# Designing a helical minibinder against a DjlA domain protein

This site asks a binder to cover exposed aromatic and aliphatic side chains while also satisfying the charges and backbone groups beside them. It belongs to a co-chaperone DjlA N-terminal domain-containing protein from Gammaproteobacteria, and the binder was a 94-residue helical miniprotein. All structures and outcomes here were computed, and none was measured.

Target sequence: MIDRLLSFFGLSEEEVAGNTDEARIQHATAVLLVEIARADYERLSLEHDAMLALLKSTFGLSVVEAERVLDHAETAAENSVSLHEFTRILHEELSYSEKERVVEMLWRIALADKVLDKYEDYMVGKIADLLYVVRGDVMRLKSKVYESLDK

Starting binder sequence: SKSLAEITAGMSDDEFYRYMVRRAYNNLLDSLEEVRRAIRDIVENAERDSEEEREYKFYELVFKIHQFDKNIRQLIRAIRKYREWLEEERRRNQ

Computed backbone of the complex, before any changes:
């Protein structure tokens, strides 16, 4: 029964490991990163590498683990009709400062080549609103990331 | 509310695949209505909206169109899964 549903979406029982708080947070974060990356189809390869690097460093994952988390997130992003599924998990599980870290990660994807697309800018703002991160903090984090990339 | 797993738990396979197609269709209709509302908001408020409001609404529309496109693909996938199951059932019964 549940196996039929998982198979329908192209998932395995390993992908239900999202029952732990850590796994659920990793998955939801990865899905939101994918949503930012998919907003700019021209730079998917660059943003893919940046997503892997962020997942590895933020969650202490091996290359193999990060690739699996990202692959599952890409499938989930394609199957989901709403950002609310994922932002609700993060809002419920993360402190405010941890949500700020998520917004910072979103900006790092949006600014991966130091050029900010206006739609990616909109998308980070939209996700941050759903996470209840105040606009002043969202803009501060944008500036922080922009300055950290160089120059 | 009930999870998708809870809703589908008691279904036969044929009932399940038909339900998943209907669900995908309803999601598509909902996302189309979201696009319609976004367009109407832009058109009806064009003269009152500031440049910033118009730009925001434009990106809201782009977002809704992307969700609609995703739902089209999900409906096609659901239909394909049902056809695959029907073909497999025909083979099993021969």
């Amino acid at each position: 029964m549940i196996d039929r549903l998982l198979s329908f979406f192209g998932l395995s029982e390993e992908e239900v490991a999202g029952n732990t708080d850590e796994a659920r947070i990793q998955h939801a974060t990865a899905v939101l990163l994918v949503e930012i990356a998919r907003a700019d189809y021209e730079r998917l390869s660059l943003e893919h590498d940046a997503m892997l690097a962020l997942l590895k460093s933020t969650f202490g994952l091996s290359v193999v683990e990060a690739e699996r988390v990202l692959d599952h997130a890409e499938t989930a992003a394609e199957n989901s009709v709403s950002l609310h599924e994922f932002t609700r998990i993060l809002h419920e599980e993360l402190s405010y400062s941890e949500k700020e870290r998520v917004v910072e990660m979103l900006w790092r994807i949006a600014l991966a080549d130091k050029v900010l697309d206006k739609y990616e800018d909109y998308m980070v703002g939209k996700i941050a609103d759903l996470l209840y991160v105040v606009r002043g903090d969202v803009m501060r984090l944008k500036s922080k990331v922009y300055e950290s990339l160089d120059k | 509310s009930k999870s998708l797993a809870e809703i589908t738990a008691g279904m036969s396979d044929d009932e399940f695949y038909r339900y998943m197609v209907r669900r995908a269709y309803n999601n598509l209709l909902d996302s189309l209505e979201e696009v319609r509302r976004a367009i109407r908001d832009i058109v009806e408020n064009a003269e009152r909206d500031s440049e910033e409001e118009r730009e925001y609404k434009f990106y809201e529309l782009v977002f809704k169109i992307h969700q609609f496109d995703k739902n089209i693909r999900q409906l096609i996938r659901a239909i394909r899964k049902y056809r695959e199951w029907l073909e497999e059932e025909r083979r099993r019964n021969q």

The starting binder met three parts of the target. Its first two helices lay against the target's N-terminal helix, around R4, L5, F8 and F9. Its third helix crossed an aromatic patch, formed by target Y119 and Y122 with K118, M123 and K126 nearby, and a largely polar stretch running from target A77 to V81.

All mutations were in the binder. Each mutant was compared with the parent sequence, meaning the best design up to that point.

## The third helix and its surroundings

The E55N+E60L+K70G mutant was predicted to bind the target worse. In the parent sequence, binder E55, E60 and K70 formed salt bridges with target K118, K126 and E35, respectively, and K70 also hydrogen-bonded to the backbone of target A77 and S80. The mutant could not be placed reliably on the target. Losing the charge pairs may have hurt, as may putting glycine in a helix, but these effects were not separated.

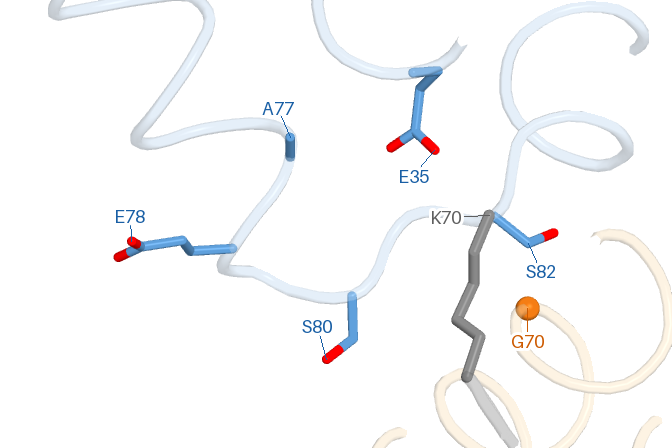
Binder K70G near target E35, A77, E78, S80 and S82, with the old side chain gray, the new one orange and target residues blue. The close-ups each come from a single predicted structure, whose polar contacts are dashed; some don't hold up in repeat predictions, and the text doesn't count them.

Adding Y59T+F63K+R77Q was expected to make binding far weaker. Binder Y59 had rested against target K118, Y119 and Y122, and binder F63 against target L83, Y119, M123 and K126, while binder R77 had hydrogen-bonded to the backbone of target F8. No dependable pose emerged for the mutant. Removing both rings and putting a charge into a largely hydrophobic contact was a plausible cause.

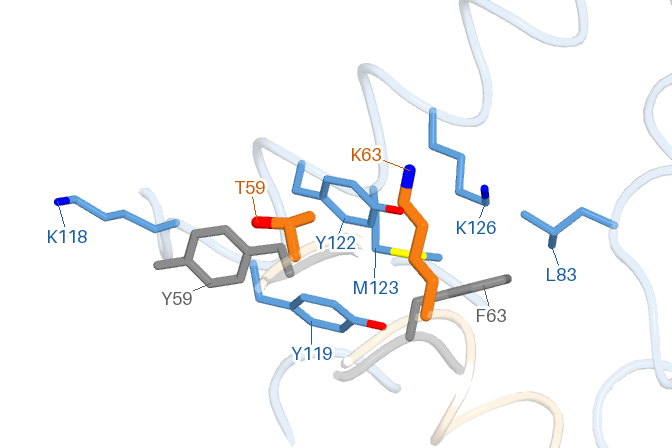
F63K and Y59T laid onto the parent's pose, with target L83, K118, Y119, Y122, M123 and K126.

Per the model, binding after R37E+K64H+D69E moved upward, and this mutant became the parent sequence. None of these positions held a consistent contact with the target before or after. Elsewhere, binder K70 gained a hydrogen bond to target S80, and binder E60 lost its salt bridge to target K126. The contacts did not clearly explain the gain, and no single mutation could be credited.

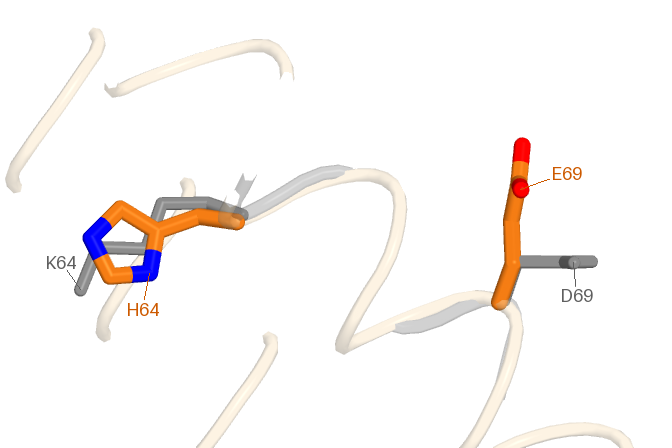
Binder D69E and K64H, with no target residue close enough to be drawn.

Our calculations indicated that A5G+Y59S+R73F disfavored complex formation. Binder position 5 only grazed target L5 either way. Serine at 59 still met target Y119 and Y122 but no longer reached K118. Phenylalanine at 73 gave up a salt bridge to target E78, though it also removed a positive charge close to target R38. The salt bridge from binder E55 to target K118 disappeared too, as did the hydrogen bond from binder E60 to target Y122, so several losses may have added up.

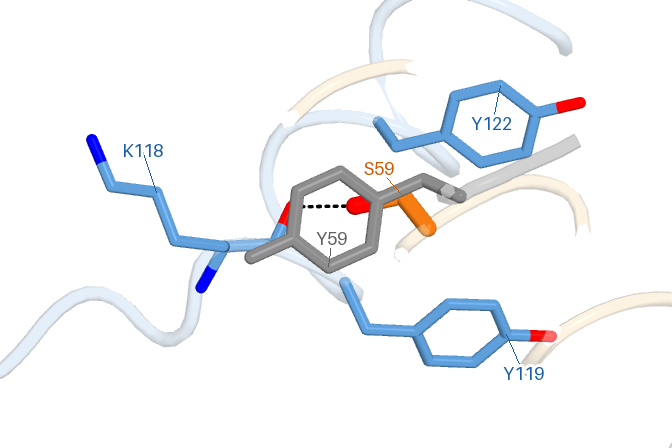
Y59S beside target K118, Y119 and Y122.

K57R was likely a wash for predicted binding, and it was not kept. Neither lysine nor arginine engaged the target steadily from this position. Binder E60 regained its salt bridge to target K126, which suggested that this charge pair was worth little by itself.

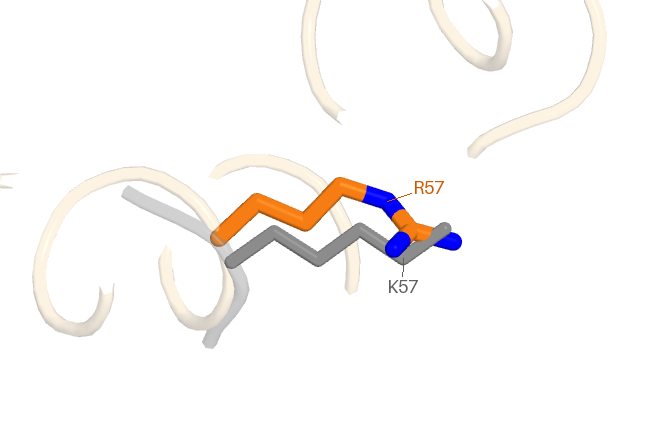
Binder K57R, with no target residue within drawing distance.

When N71L was assessed, the binder was predicted to outperform the parent sequence by a wide margin, and the mutation was carried forward. The asparagine had made no lasting contact, and the leucine only brushed target V81. Nearby, binder Q74 gained a hydrogen bond to the backbone of target S80, and binder Q67 gained one to the backbone of target V81, a bond also seen in the starting design. Leucine favors helices more than asparagine does, so it may have steadied this segment and helped its neighbors align with the target loop.

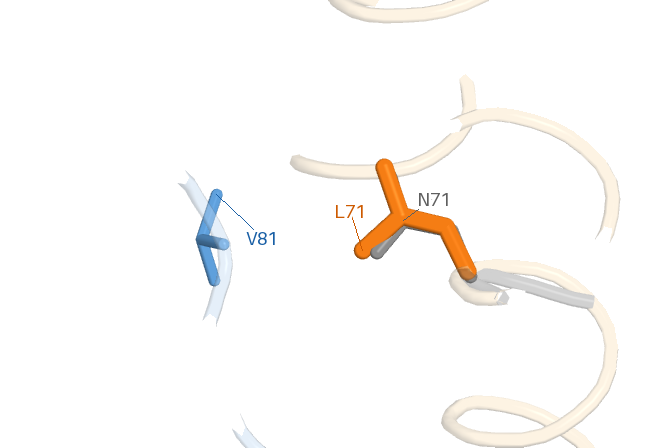
N71L next to target V81.

## The aromatic patch and the polar stretch

The F16W+M20W+F63M mutant was predicted to bind far worse. Binder W16 kept the contacts with target R4, L5 and F8, and binder W20 added target L5 to F8 and F9. Methionine at 63 stayed on the aromatic patch but lost target L83. Binder L4 and A78 also came away from target F9 and F8, respectively, and binder T8 lost its backbone hydrogen bond to target R4. The bulky tryptophans may have displaced the target's N-terminal helix, although their effect could not be separated from that of F63M.

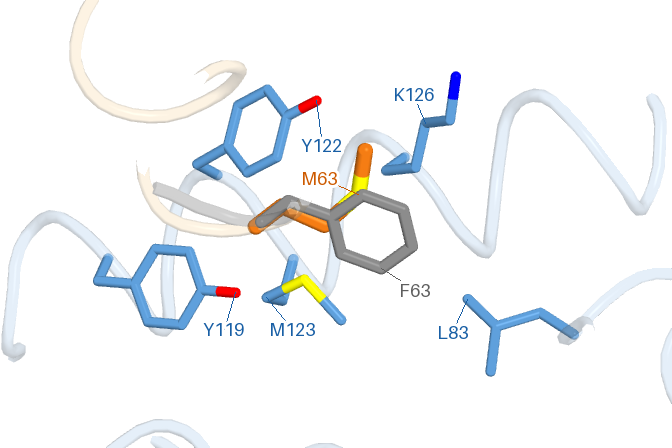
F63M among target L83, Y119, Y122, M123 and K126.

Adding V62M was expected to make no real difference to binding, so valine stayed. Both side chains lay against target Y119. The longer methionine found no new partner, suggesting that a small hydrophobic residue already did what was needed here.

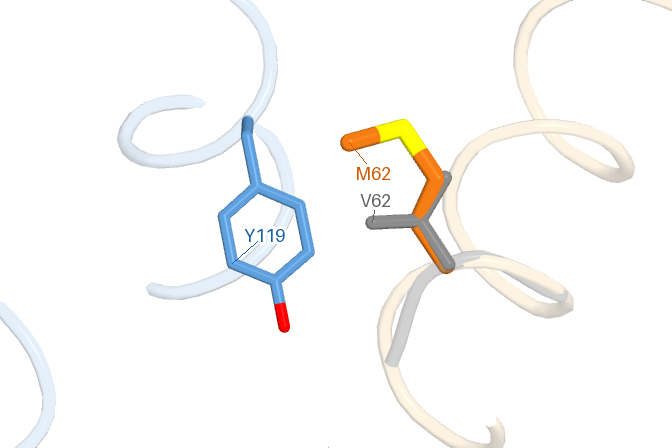
V62M against target Y119.

Per the model, binding after Y59F moved neither up nor down, and the parent sequence was retained. Phenylalanine covered target K118, Y119 and Y122 as tyrosine had, and the salt bridge from binder E60 to target K126 reappeared. The tyrosine hydroxyl therefore seemed dispensable, with the ring providing the packing.

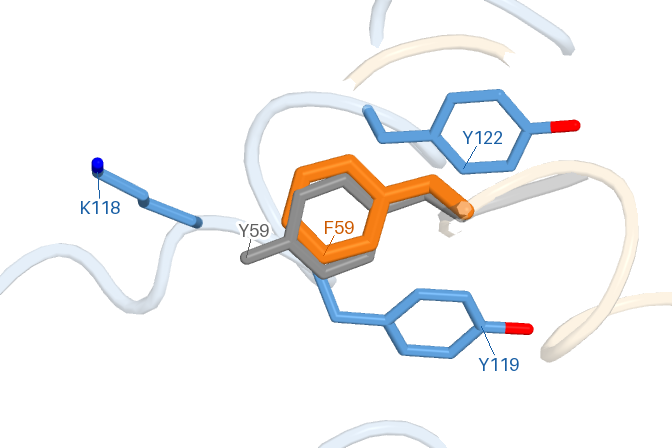
Y59F with target K118, Y119 and Y122.

Our calculations indicated that K70L strongly disfavored complex formation. In the parent sequence, binder K70 lay along target E78, hydrogen-bonded to the backbone of target A77 and S80, and made a further hydrogen bond to S80. Leucine kept only the contact with target E78. A lysine ammonium group suits the exposed carbonyls where a helix ends, and this single mutation pointed to those polar bonds as the likely source of its value.

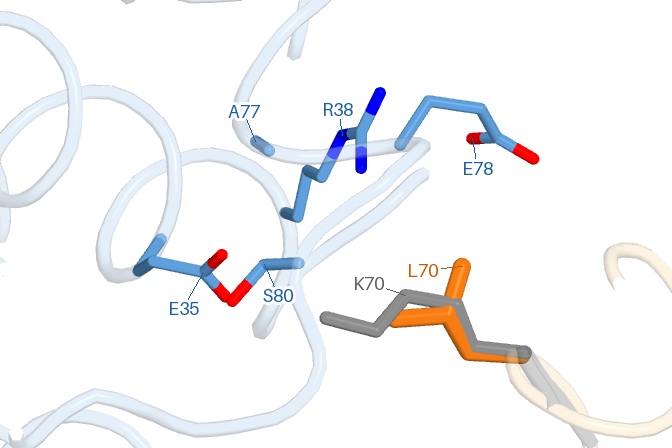
K70L with target E35, R38, A77, E78 and S80.

Y59W was likely neutral for modelled binding and was not adopted. Tryptophan met the same target residues as tyrosine, namely K118, Y119 and Y122. The position apparently had room for a larger ring but offered no reward for it.

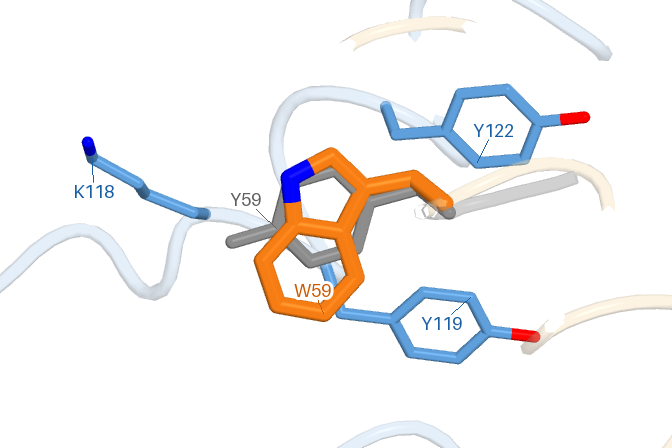
Y59W alongside target K118, Y119 and Y122.

## The rim and center of the interface

On assessment, the A5I mutant was predicted to perform like the parent sequence, which stayed in place. Alanine had only skimmed target I2 and L5, whereas isoleucine packed against both. Binder E55 also settled against target K118, and binder L71 against target V81. Extra hydrophobic contact was thus not enough to improve the prediction.

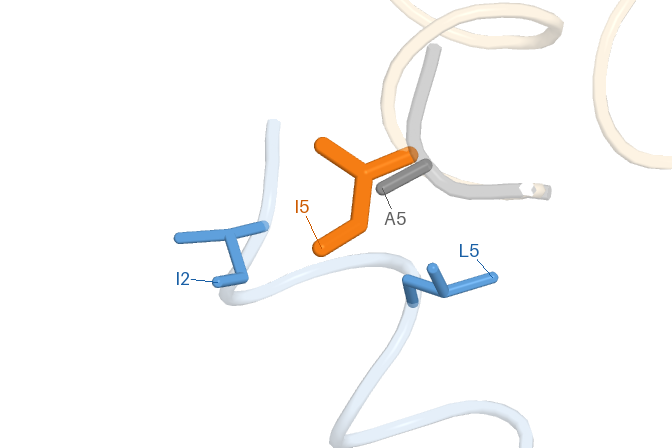
A5I beside target I2 and L5.

The E52L+E55D+F63M mutant was computed to bind the target worse. Leucine at 52 lost a marginal contact with target R135. The shorter aspartate at 55 scarcely reached target K118, with which glutamate had formed a salt bridge, and methionine at 63 again lost target L83. Either the shortened acid or the missing ring could have accounted for the decline.

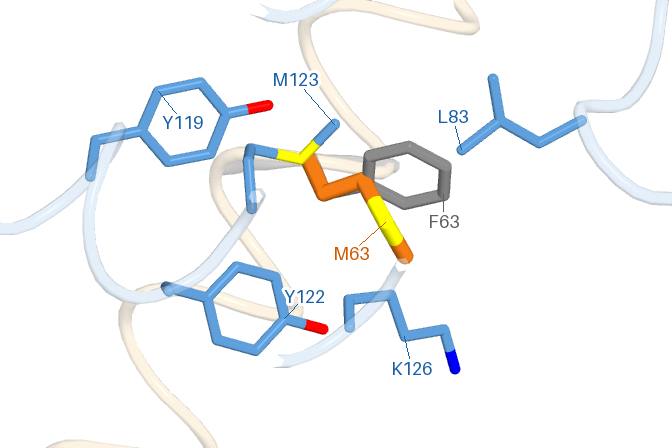
F63M in this mutant, with target L83, Y119, Y122, M123 and K126.

Adding K2E+L29R+H66R was expected to leave binding about the same, and the mutations were not kept. Binder positions 2 and 29 had no stable target contact in either form. Arginine at 66 preserved the histidine's contact with target Y119 and added a hydrogen bond to the backbone of target A39. That bond either contributed little or was offset by the accompanying changes.

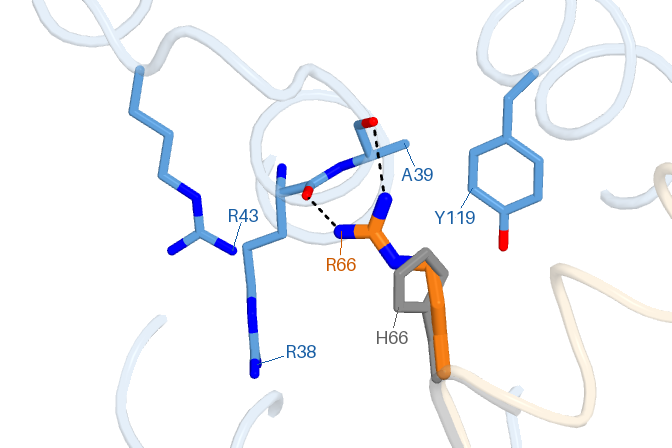
H66R near target R38, A39, R43 and Y119.

Per the model, binding after R23I+F63Q+A78L moved sharply downward. Binder R23 had lightly touched target F9 and V81, binder A78 had sat against target F8, and binder F63 had spanned target L83 and the aromatic patch. The mutant's placement was too uncertain for its contacts to be read. A polar amide was probably a poor substitute for the phenyl ring, though leucine might also have crowded target F8.

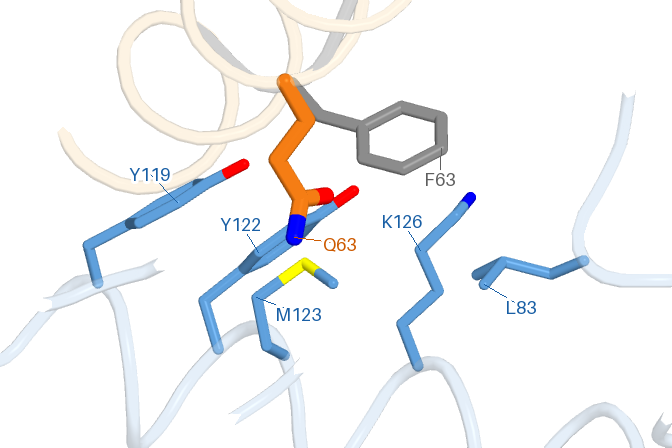
F63Q laid onto the parent's pose, with target L83, Y119, Y122, M123 and K126.

## The target's N-terminal helix

Our calculations indicated that M11H disfavored complex formation. This binder loop residue hydrogen-bonded to target R4 through its backbone both before and after, and binder T8 gained contact with target L5. The contacts did not explain the loss. One possibility was that methionine better supported the binder's own loop.

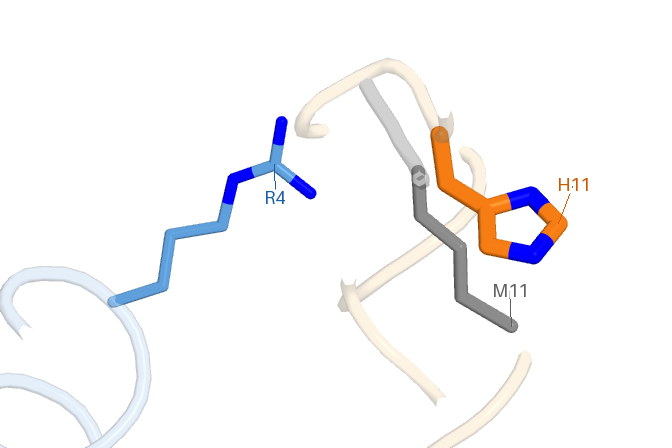
M11H next to target R4.

F16Y+Y17V+Y59H was likely a setback for predicted binding. Binder position 16 shifted from target R4, L5 and F8 to target L5 and F9, while valine at 17 left target F8 and only grazed F9. Histidine at 59 kept the tyrosine's partners. As in the mutant with tryptophans at 16 and 20, binder L4, T8 and A78 lost their respective interactions with target F9, R4 and F8. This suggested disturbed packing around the target's N-terminal helix, though the more polar ring at 59 could also have contributed.

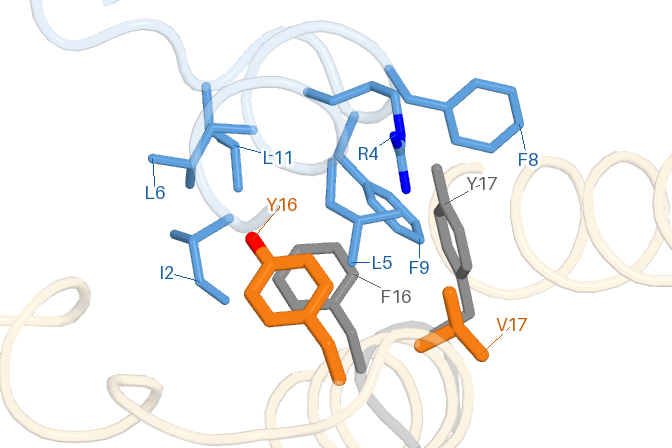
F16Y and Y17V with target I2, R4, L5, L6, F8, F9 and L11.

When A9I was assessed, its computed binding matched that of the parent sequence, and alanine was retained. Both residues rested on target M1 from the binder's first helix. A chain terminus is often mobile, which may be why a larger side chain gained nothing there.

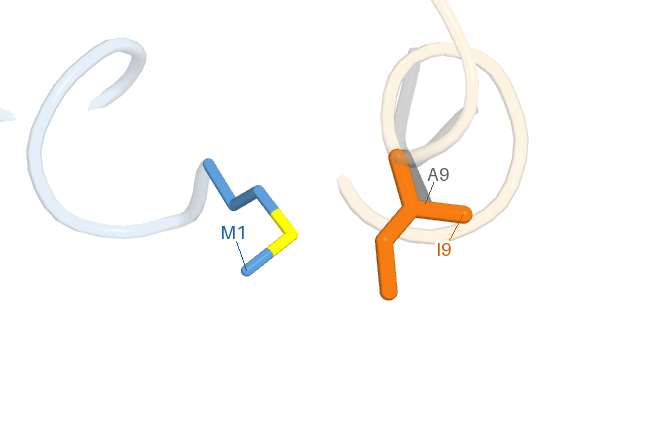
A9I against target M1.

## The whole interface

The best design carried R37E+K64H+D69E+N71L. It was predicted to bind far better than the starting design, and its interface was modelled with confidence.

Final binder sequence: SKSLAEITAGMSDDEFYRYMVRRAYNNLLDSLEEVREAIRDIVENAERDSEEEREYKFYELVFHIHQFEKLIRQLIRAIRKYREWLEEERRRNQ

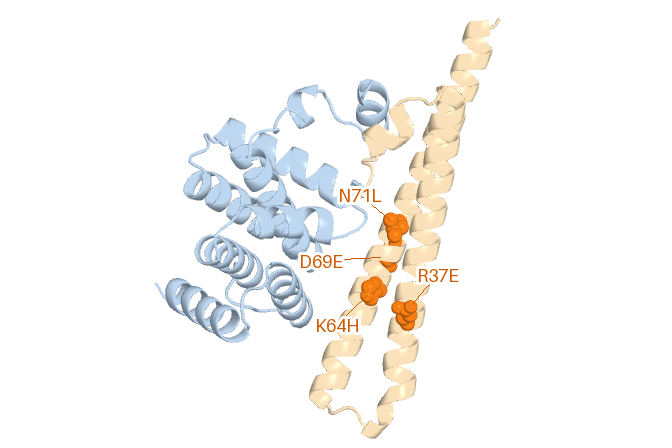
The final complex, with the target pale blue, the binder pale orange and side chains that differ from the start as orange spheres.

Along the polar stretch, the predictions favored side chains that hydrogen-bonded to the target backbone from A77 to V81: lysine at binder position 70, accompanied by glutamines at 67 and 74. Leucine was strongly favored at 71 and strongly disfavored at 70, so adjacent positions called for opposite chemistry. Binder E37, H64 and E69 were favored as a group, without steady target contacts.

At the aromatic patch, the predictions favored keeping phenylalanine at binder position 63, where it reached target L83. Every mutant that replaced it fared worse, although each carried other mutations. Binder position 59 accepted tyrosine, phenylalanine or tryptophan, and valine sufficed at 62. At the target's N-terminal helix, the favored designs kept binder M11 in the loop and binder L4, F16, Y17, M20 and A78 around target L5, F8 and F9.

The changes to avoid, on these predictions, were removing the lysine at binder position 70, putting histidine at 11 and, less certainly, using small or polar residues at 59, losing the ring at 63 or reshaping the cluster around target F8. Simply enlarging the hydrophobic side chains at binder positions 5, 9 or 62 brought no predicted benefit.